Designing a minibinder against TusC

The target is TusC, a subunit of a sulfurtransferase complex from Buchnera aphidicola. Its site combines a helical face, an exposed strand edge and neighboring nonpolar side chains.

Target sequence: MKTTVAVIFSHAPYGNVIGEEGLNLAISLTSYIQKIGIFFLSDGIFQIYKKKITEKSYFSDYSHKFKMLFFLGVKNYYCEKSSLKNRGILNLKNFFLKVKVLNTKKFMKKVNAFNHILTF

Starting binder, 67 residues: MEIETLIEASKEFLPALLEAMEKVEGTETVEVTLPALLADGKVRPVPRTIRVTKKGSPVPIPVKEKN

Predicted starting complex, target first:
């Protein structure tokens, strides 16, 4: 199948595994899909927010998987601007992944360019 | 190593997901079995539901849920 896939993360990583499922799927799709776009919206912006973990190192595996996705060829990562503003995030210093910040209109234009959109 | 295991296990399951995605019109949930990388480093098949939207249909995006 030759398609393009957008993966939208819309849930925070607190108390559920929805984001982890989306990340694992995106990694798996790299073997089949040449163009994958990663999108962070609403609470999903927290998927790439740094966590200060003083005594447990296993939380670092999550950030490693996102960085691995980049090395597997997924190069476009987007974050919706109003989602940041509404949650009081004024800069990207606390994100462990570099993203392109787009206003809602441009963000949705990027999303709608993909043939299939998976939401998590 | 664990990422490679996830990718290899996905070869069994992703074709069914891709085929189901081709049949989606509008926005539908697709039920598939997918490999999951667990905290113990093992990969196990797990049933999942995935929300899929076909290009040209409204994407289900949470509107502002905070004031």
């Amino acid at each position: 199948m030759k398609t393009t896939v957008a993966v939208i993360f819309s849930h925070a990583p607190y108390g559920n595994v929805i984001g982890e499922e989306g990340l694992n799927l995106a990694i798996s799709l790299t073997s089949y899909i040449q163009k994958i776009g990663i999108f962070f919206l609403s609470d999903g912006i927290f998927q790439i927010y740094k966590k200060k973990i003083t005594e447990k190192s296993y939380f670092s595996d999550y950030s490693h998987k996102f960085k691995m996705l980049f090395f597997l060829g997924v190069k476009n990562y987007y974050c919706e601007k109003s989602s940041l503003k509404n949650r009081g995030i004024l800069n990207l210093k606390n994100f462990f992944l570099k993203v392109k910040v787009l206003n809602t209109k441009k963000f949705m234009k990027k999303v709608n360019a993909f043939n299939h959109i998976l939401t998590f | 190593m664990e990422i490679e295991t996830l990718i290899e296990a996905s070869k069994e399951f992703l074709p069914a997901l891709l085929e189901a995605m081709e049949k989606v019109e509008g926005t539908e949930t697709v039920e598939v079995t997918l490999p999951a990388l667990l905290a113990d480093g093992k990969v196990r098949p797990v049933p999942r539901t995935i929300r899929v939207t076909k290009k040209g249909s409204p994407v289900p995006i949470p509107v502002k849920e905070k004031n």

The binder's helix lies against target N24 to Y32, its second strand pairs with target I117 and T119, and the following loop reaches target L41 and M108. All structures and binding effects here are model predictions, so experiments might show something different. Each step makes substitutions in the current lead, the best binder so far.

1. P60→I replaces a loop proline that grazes target T119. The substitution is predicted to be harmful and is dropped. Isoleucine makes the same marginal contact, so the interface offers no explanation, though proline may help shape the loop.

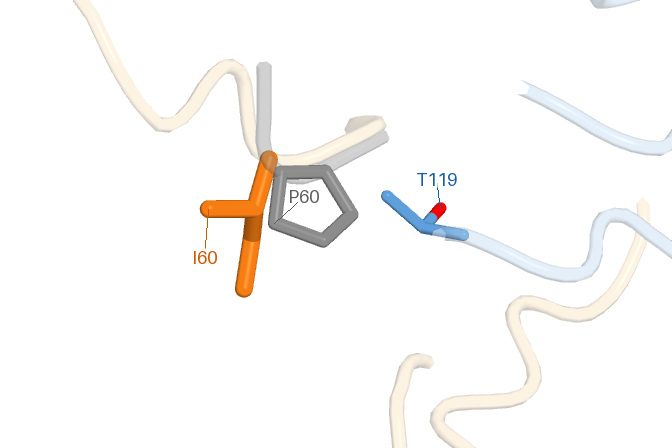
P60→I beside target T119, with the old side chain gray, the new one orange and target residues blue. Each close-up shows one of several predicted models, with close polar atoms joined by dashes; some don't hold up in repeat predictions, and the text doesn't count them.

2. R51→N alters a strand residue whose backbone hydrogen-bonds to that of target T119. It is predicted to be harmless, but the current lead stays. The bond persists, probably because backbone pairing does not need the arginine side chain.

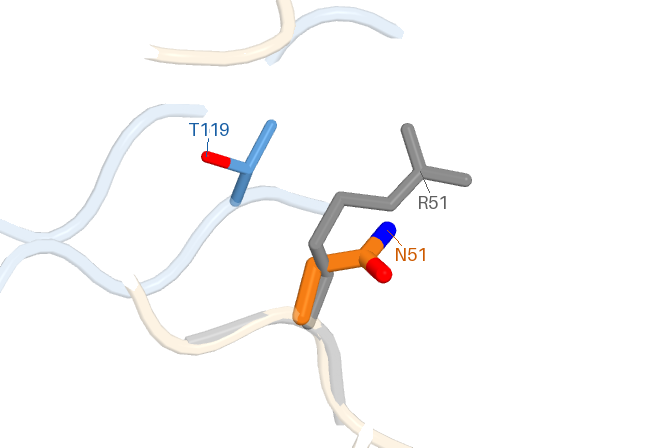
R51→N beside target T119.

3. M21→L changes a helix residue touching target H116 and L118, while T53→N and K54→T change strand residues against target I117 and H116, respectively. The calculation disfavors the set, and it is discarded. Binder L21 loses target L118 and the backbone hydrogen bond to H116, T54 loosens its contact, and N53 keeps its pairing. Weaker packing around target H116 is plausible, but no single substitution can be blamed.

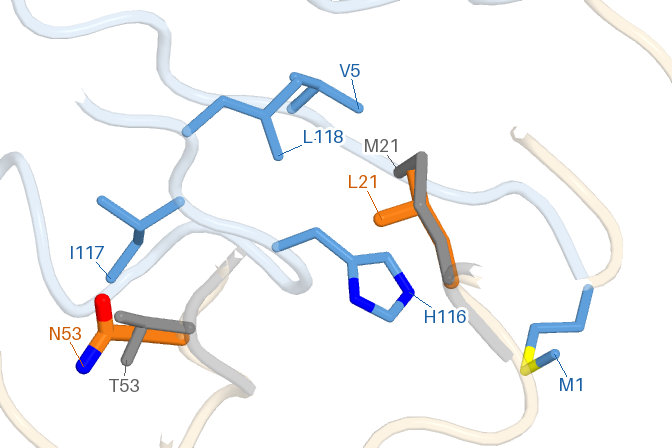
T53→N and M21→L near target H116, I117 and L118.

4. R44→E reverses a charge on the second strand, at a position with no lasting target contact. The reversal is predicted to be tolerated, without displacing the current lead. Glutamate also stays clear of the target, which likely explains the indifference.

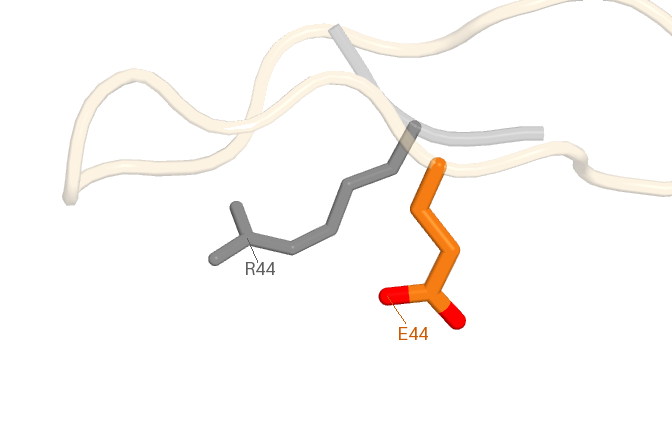
R44→E, with no target residue close enough to draw.

5. P62→M replaces a loop proline resting on target S10. The predicted effect is neutral, and proline stays. Methionine reaches target L41, M108 and V111, while binder I61 trades target M108 for T119, suggesting that packing is largely redistributed.

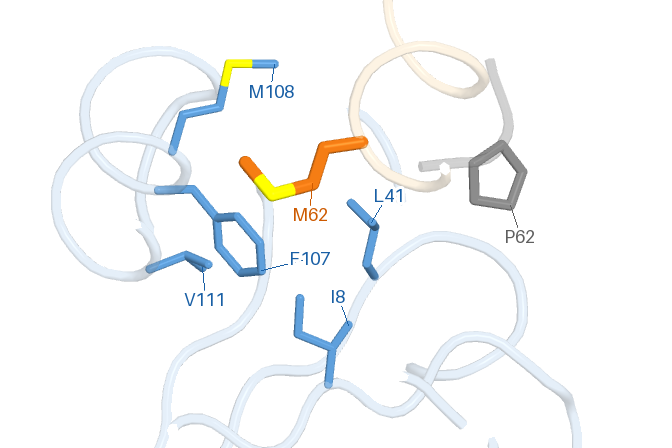
P62→M near target L41, M108 and V111, with the old binder laid onto the new pose.

6. L14→K, L18→F and K54→E come together. On the binder helix, L14 touches target S28, L29 and Y32, and L18 touches Y32; on the strand, K54 meets target H116. The combination is predicted to be severely damaging and is rejected. No reliable binding arrangement emerges. Burying a charge at position 14 could be costly, although that change is not tested alone.

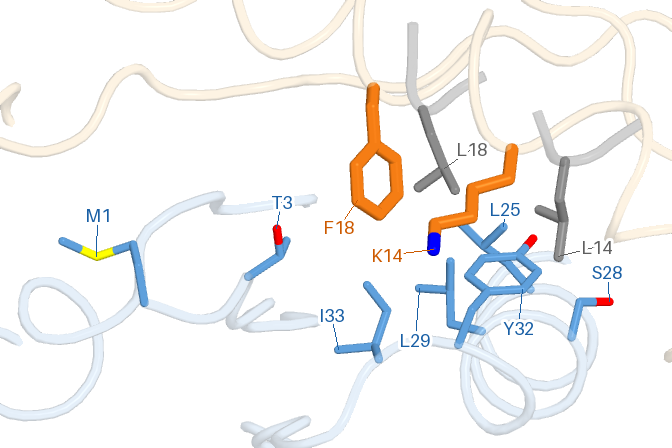
L14→K and L18→F near target S28, L29, Y32 and I33.

7. V52→F enlarges a strand residue packed against target L118. The calculation disfavors it, so valine remains. The binder can no longer be placed with confidence, perhaps because the ring is too bulky for the space beside the paired strands.

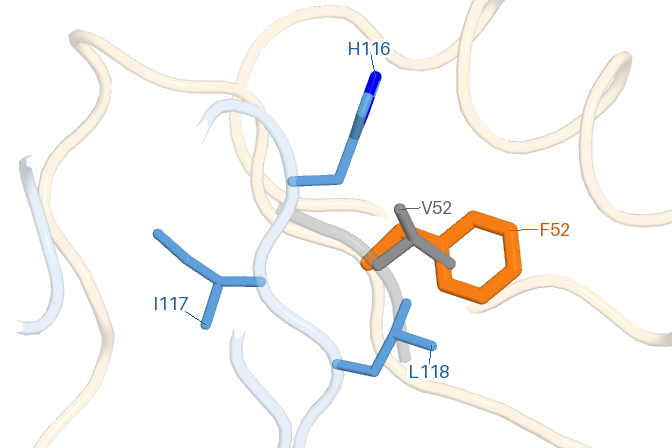
V52→F beside target H116, I117 and L118.

8. L6→I, T53→A and I61→Q alter, in turn, a helix contact with target N24, a strand contact with target I117 and a loop contact with target L41 and M108. Together they are predicted to be harmful and are not kept. The modelled placement is uncertain. Putting polar glutamine on a nonpolar patch is one possible cause among the three.

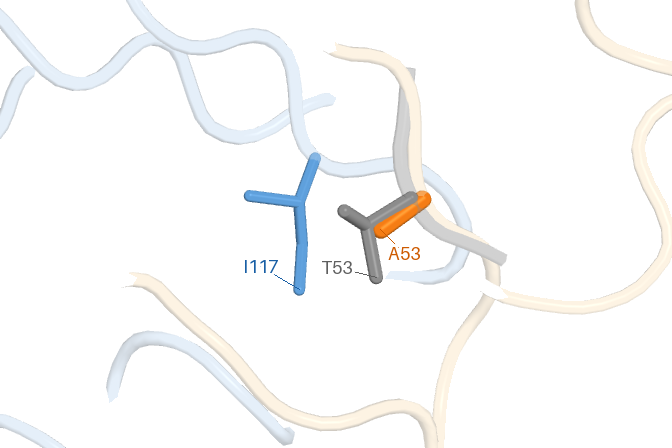
T53→A beside target I117.

9. P15→W replaces a helix proline that brushes target Y32. It is disfavored by the calculation and dropped. Tryptophan packs against that tyrosine, and binder R51 gains contact with target T119, so the contacts do not account for the decline.

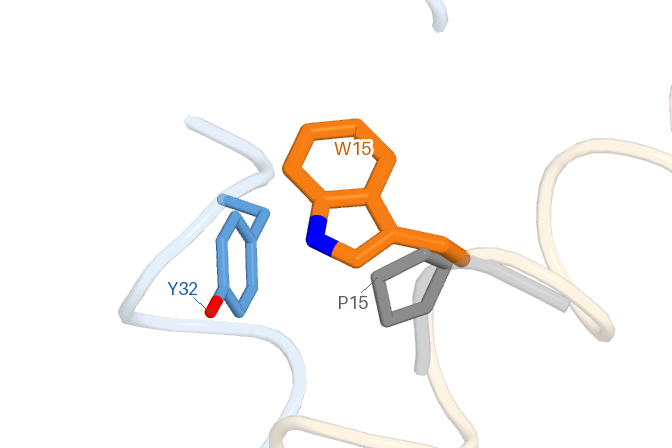
P15→W beside target Y32.

10. E22→L removes a helix charge at the fringe of target M1 and H116. This is predicted to be harmless, leaving the current lead in place. Leucine settles against target M1, a contact perhaps too peripheral to matter.

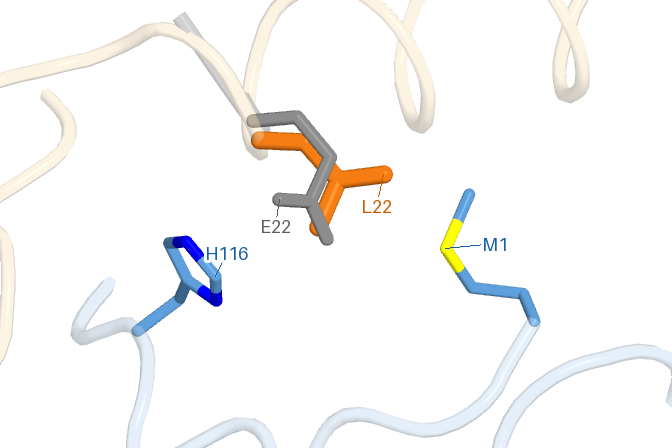
E22→L near target M1 and H116.

11. L6→Y, E22→W and R51→V change residues that respectively touch target N24, skim target M1 and H116, and pair with target T119. The trio is predicted to be tolerated but is not adopted. Tyrosine keeps the N24 contact, tryptophan spreads over target M1, K2, T3 and H116, and valine adds packing to its backbone bond. Binder L14 loses target L29, so gains and losses may cancel.

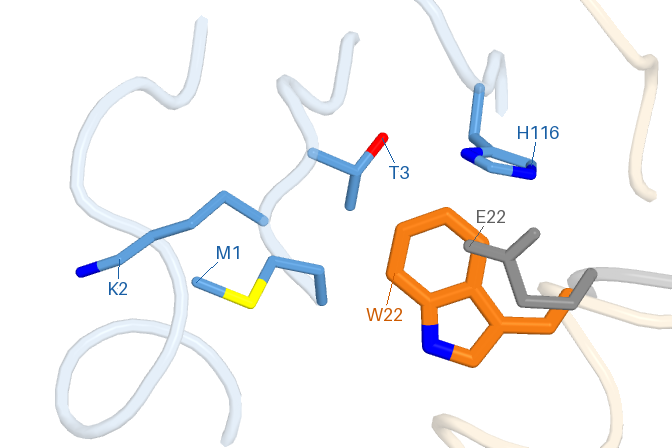
E22→W near target M1, K2, T3 and H116.

12. I7→L, L14→I and V59→I reshape three nonpolar residues. Binder I7 touches target I27, binder L14 touches target S28, L29 and Y32, and the loop's V59 touches target M108 and I117. The set is predicted to be advantageous and becomes the current lead. Both helix positions keep their partners, I59 meets target V111 and I117, and binder I61 adds target I8 and T119, although binder I50 and T53 lose packing. A better-seated loop may be responsible, but this step cannot apportion credit.

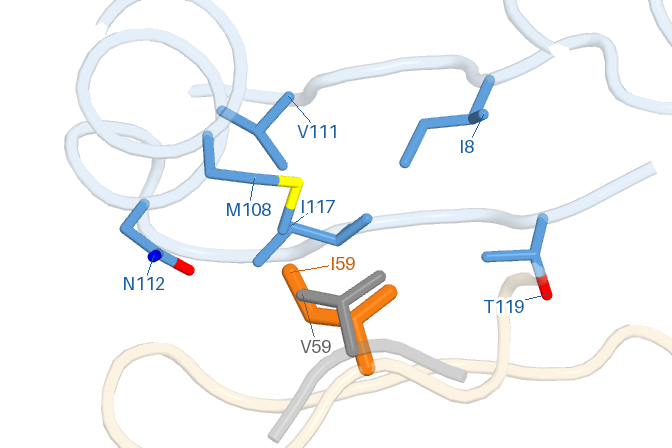
V59→I near target M108, V111 and I117.

13. A36→I enlarges a first-strand residue that has no persistent target contact. The calculation favors it, and it is carried forward. Isoleucine packs against target E21 and N24, while the backbone of binder L37 gains hydrogen bonds to target N24 and K65. The branched side chain suits a strand and probably helps anchor this segment.

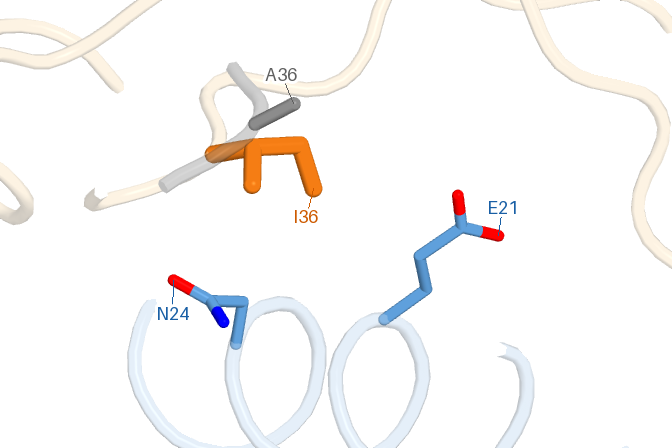
A36→I beside target E21 and N24.

14. I59→V shortens the loop residue touching target V111 and I117. The reversion is predicted to be harmful, so isoleucine stays. Valine keeps target I117 but exchanges V111 for M108. This suggests that isoleucine's extra reach matters and contributes to the gain in step 12.

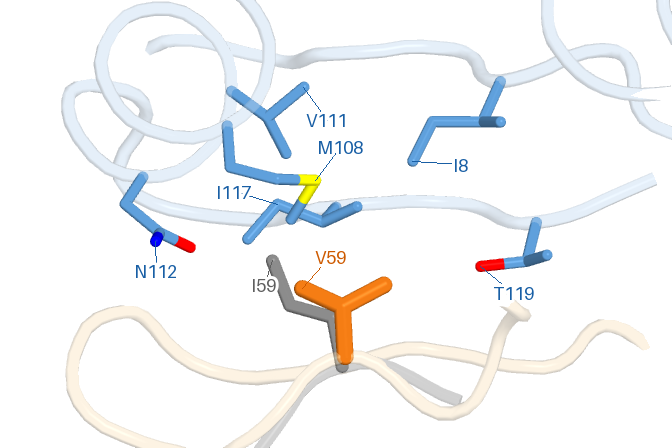
I59→V near target M108, V111 and I117.

15. K55→I replaces a loop lysine that lies along target A113, F114 and N115 and shares a backbone hydrogen bond with N115. It is strongly disfavored by the calculation and rejected. Isoleucine keeps the bond but packs only against target N115 and I117, and binder I36 and L37 lose their contacts with target N24. Lysine's long, flexible chain may follow this target loop better than a branched one.

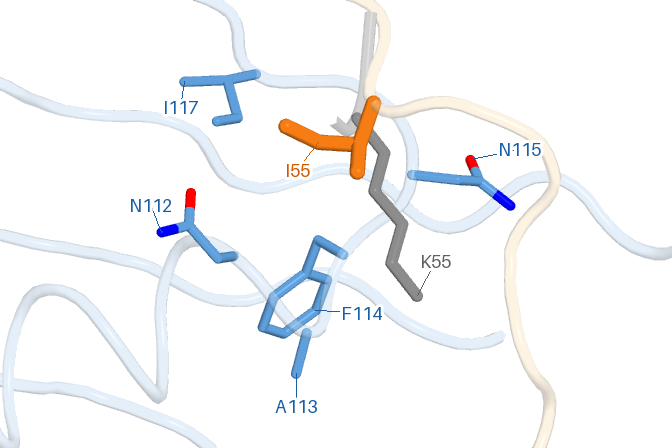
K55→I near target A113, F114, N115 and I117.

16. E22→H and L37→A now accompany K55→I. Binder E22 touches target M1, the backbone of binder L37 bonds to target N24 and K65, and binder K55 lines target A113 to N115. The combination is predicted to be very harmful and is discarded. Histidine and alanine make only glancing contacts, while isoleucine meets target N112, F114, N115 and I117. Given step 15, K55→I could suffice to explain the loss.

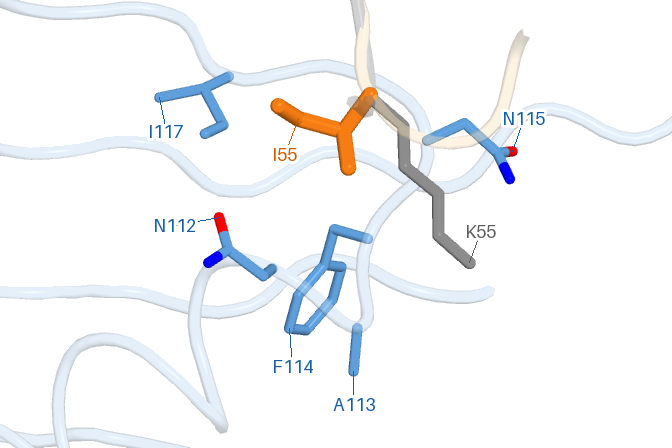
K55→I near target N112, A113, F114, N115 and I117.

17. S10→A removes the hydroxyl from a binder helix residue that touches and hydrogen-bonds to target S28. The substitution is predicted to be helpful and joins the current lead. Alanine keeps the packing without the bond, and binder E65 loses its polar links to target S42 and R87. These contacts do not explain the gain; alanine's preference for helices and easier burial might.

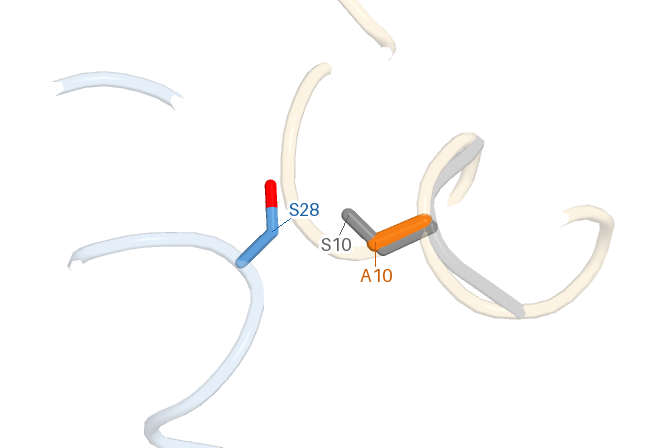
S10→A beside target S28.

18. L6→D, A39→I and K64→H are combined. Binder L6 rests on target N24 and I27, the loop's A39 pairs with the backbone of target Y58 and touches F59, and binder K64 grazes target N86. The set is predicted to be highly damaging and is dropped. None of the new residues holds a target contact, and binder I3 and A10 lose their packing. Charge beside target I27 or crowding at position 39 could be responsible.

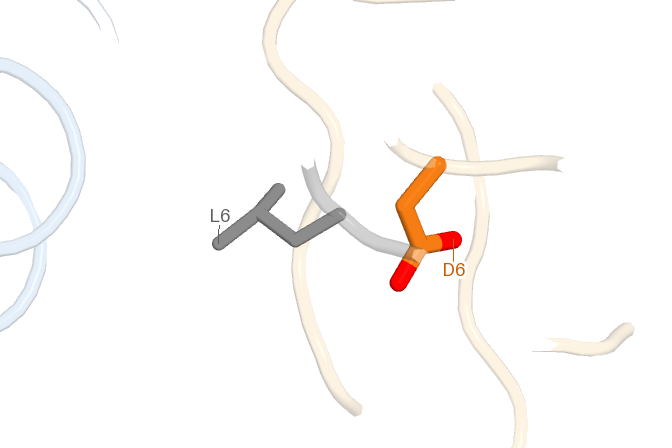
L6→D, with the old binder laid onto the new pose and no target residue close enough to draw.

19. L18→F, A39→L and R51→Q alter, respectively, contacts with target Y32 and I33, with Y58 and F59, and with T119. The calculation strongly disfavors them, and the current lead stands. Phenylalanine adds target L29 and glutamine keeps its backbone bond, but leucine loses the bond to target Y58 and the contact with F59. Binder I14 and P15 also lose packing. Excess bulk at position 18 or 39 is a likely cause, though neither is isolated.

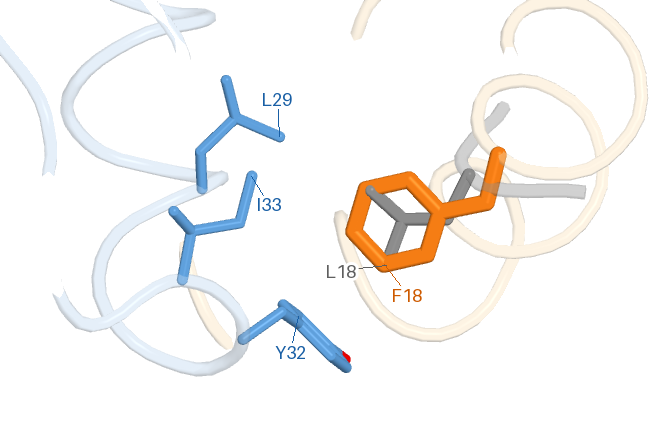
L18→F near target L29, Y32 and I33.

The best design is the one from step 17, carrying I7→L, S10→A, L14→I, A36→I and V59→I. The calculation strongly favors it over the start, and its interface is predicted with confidence.

Final binder: MEIETLLEAAKEFIPALLEAMEKVEGTETVEVTLPILLADGKVRPVPRTIRVTKKGSPIPIPVKEKN

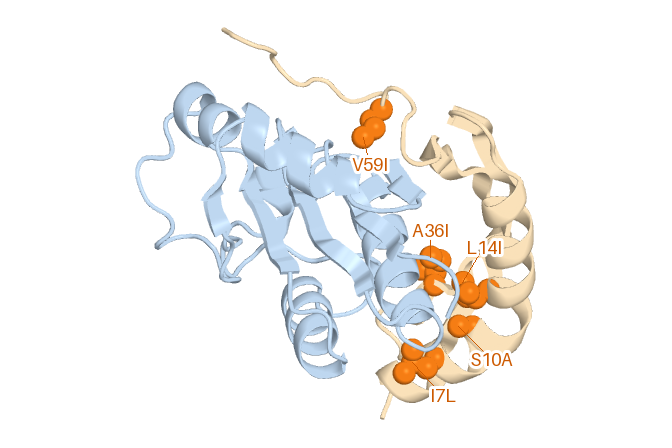
The final complex, with the target pale blue, the binder pale orange and side chains that differ from the start as orange spheres.

Against TusC, the predictions favor a nonpolar helix face, with binder I3, L6, L7, I14, L17 and L18 covering target N24 to I33 and a small alanine at position 10 facing target S28. They favor isoleucine at position 36, against target E21 and N24, and at position 59, near target I117, with binder I61 covering the adjacent nonpolar patch. Backbone bonds from binder positions 51, 53 and 55 hold the target's strand edge and the loop before it. Position 51 accepts other side chains, whereas compact valine is preferred at 52 and long, flexible lysine at 55.

The predictions argue against phenylalanine at binder position 52, isoleucine at 55 or 60, and tryptophan at 15. Charges at 6 or 14 and extra bulk at 18 or 39 also look risky, though that evidence comes only from combined substitutions. Added contact alone, as at positions 22 and 62, brings no predicted benefit.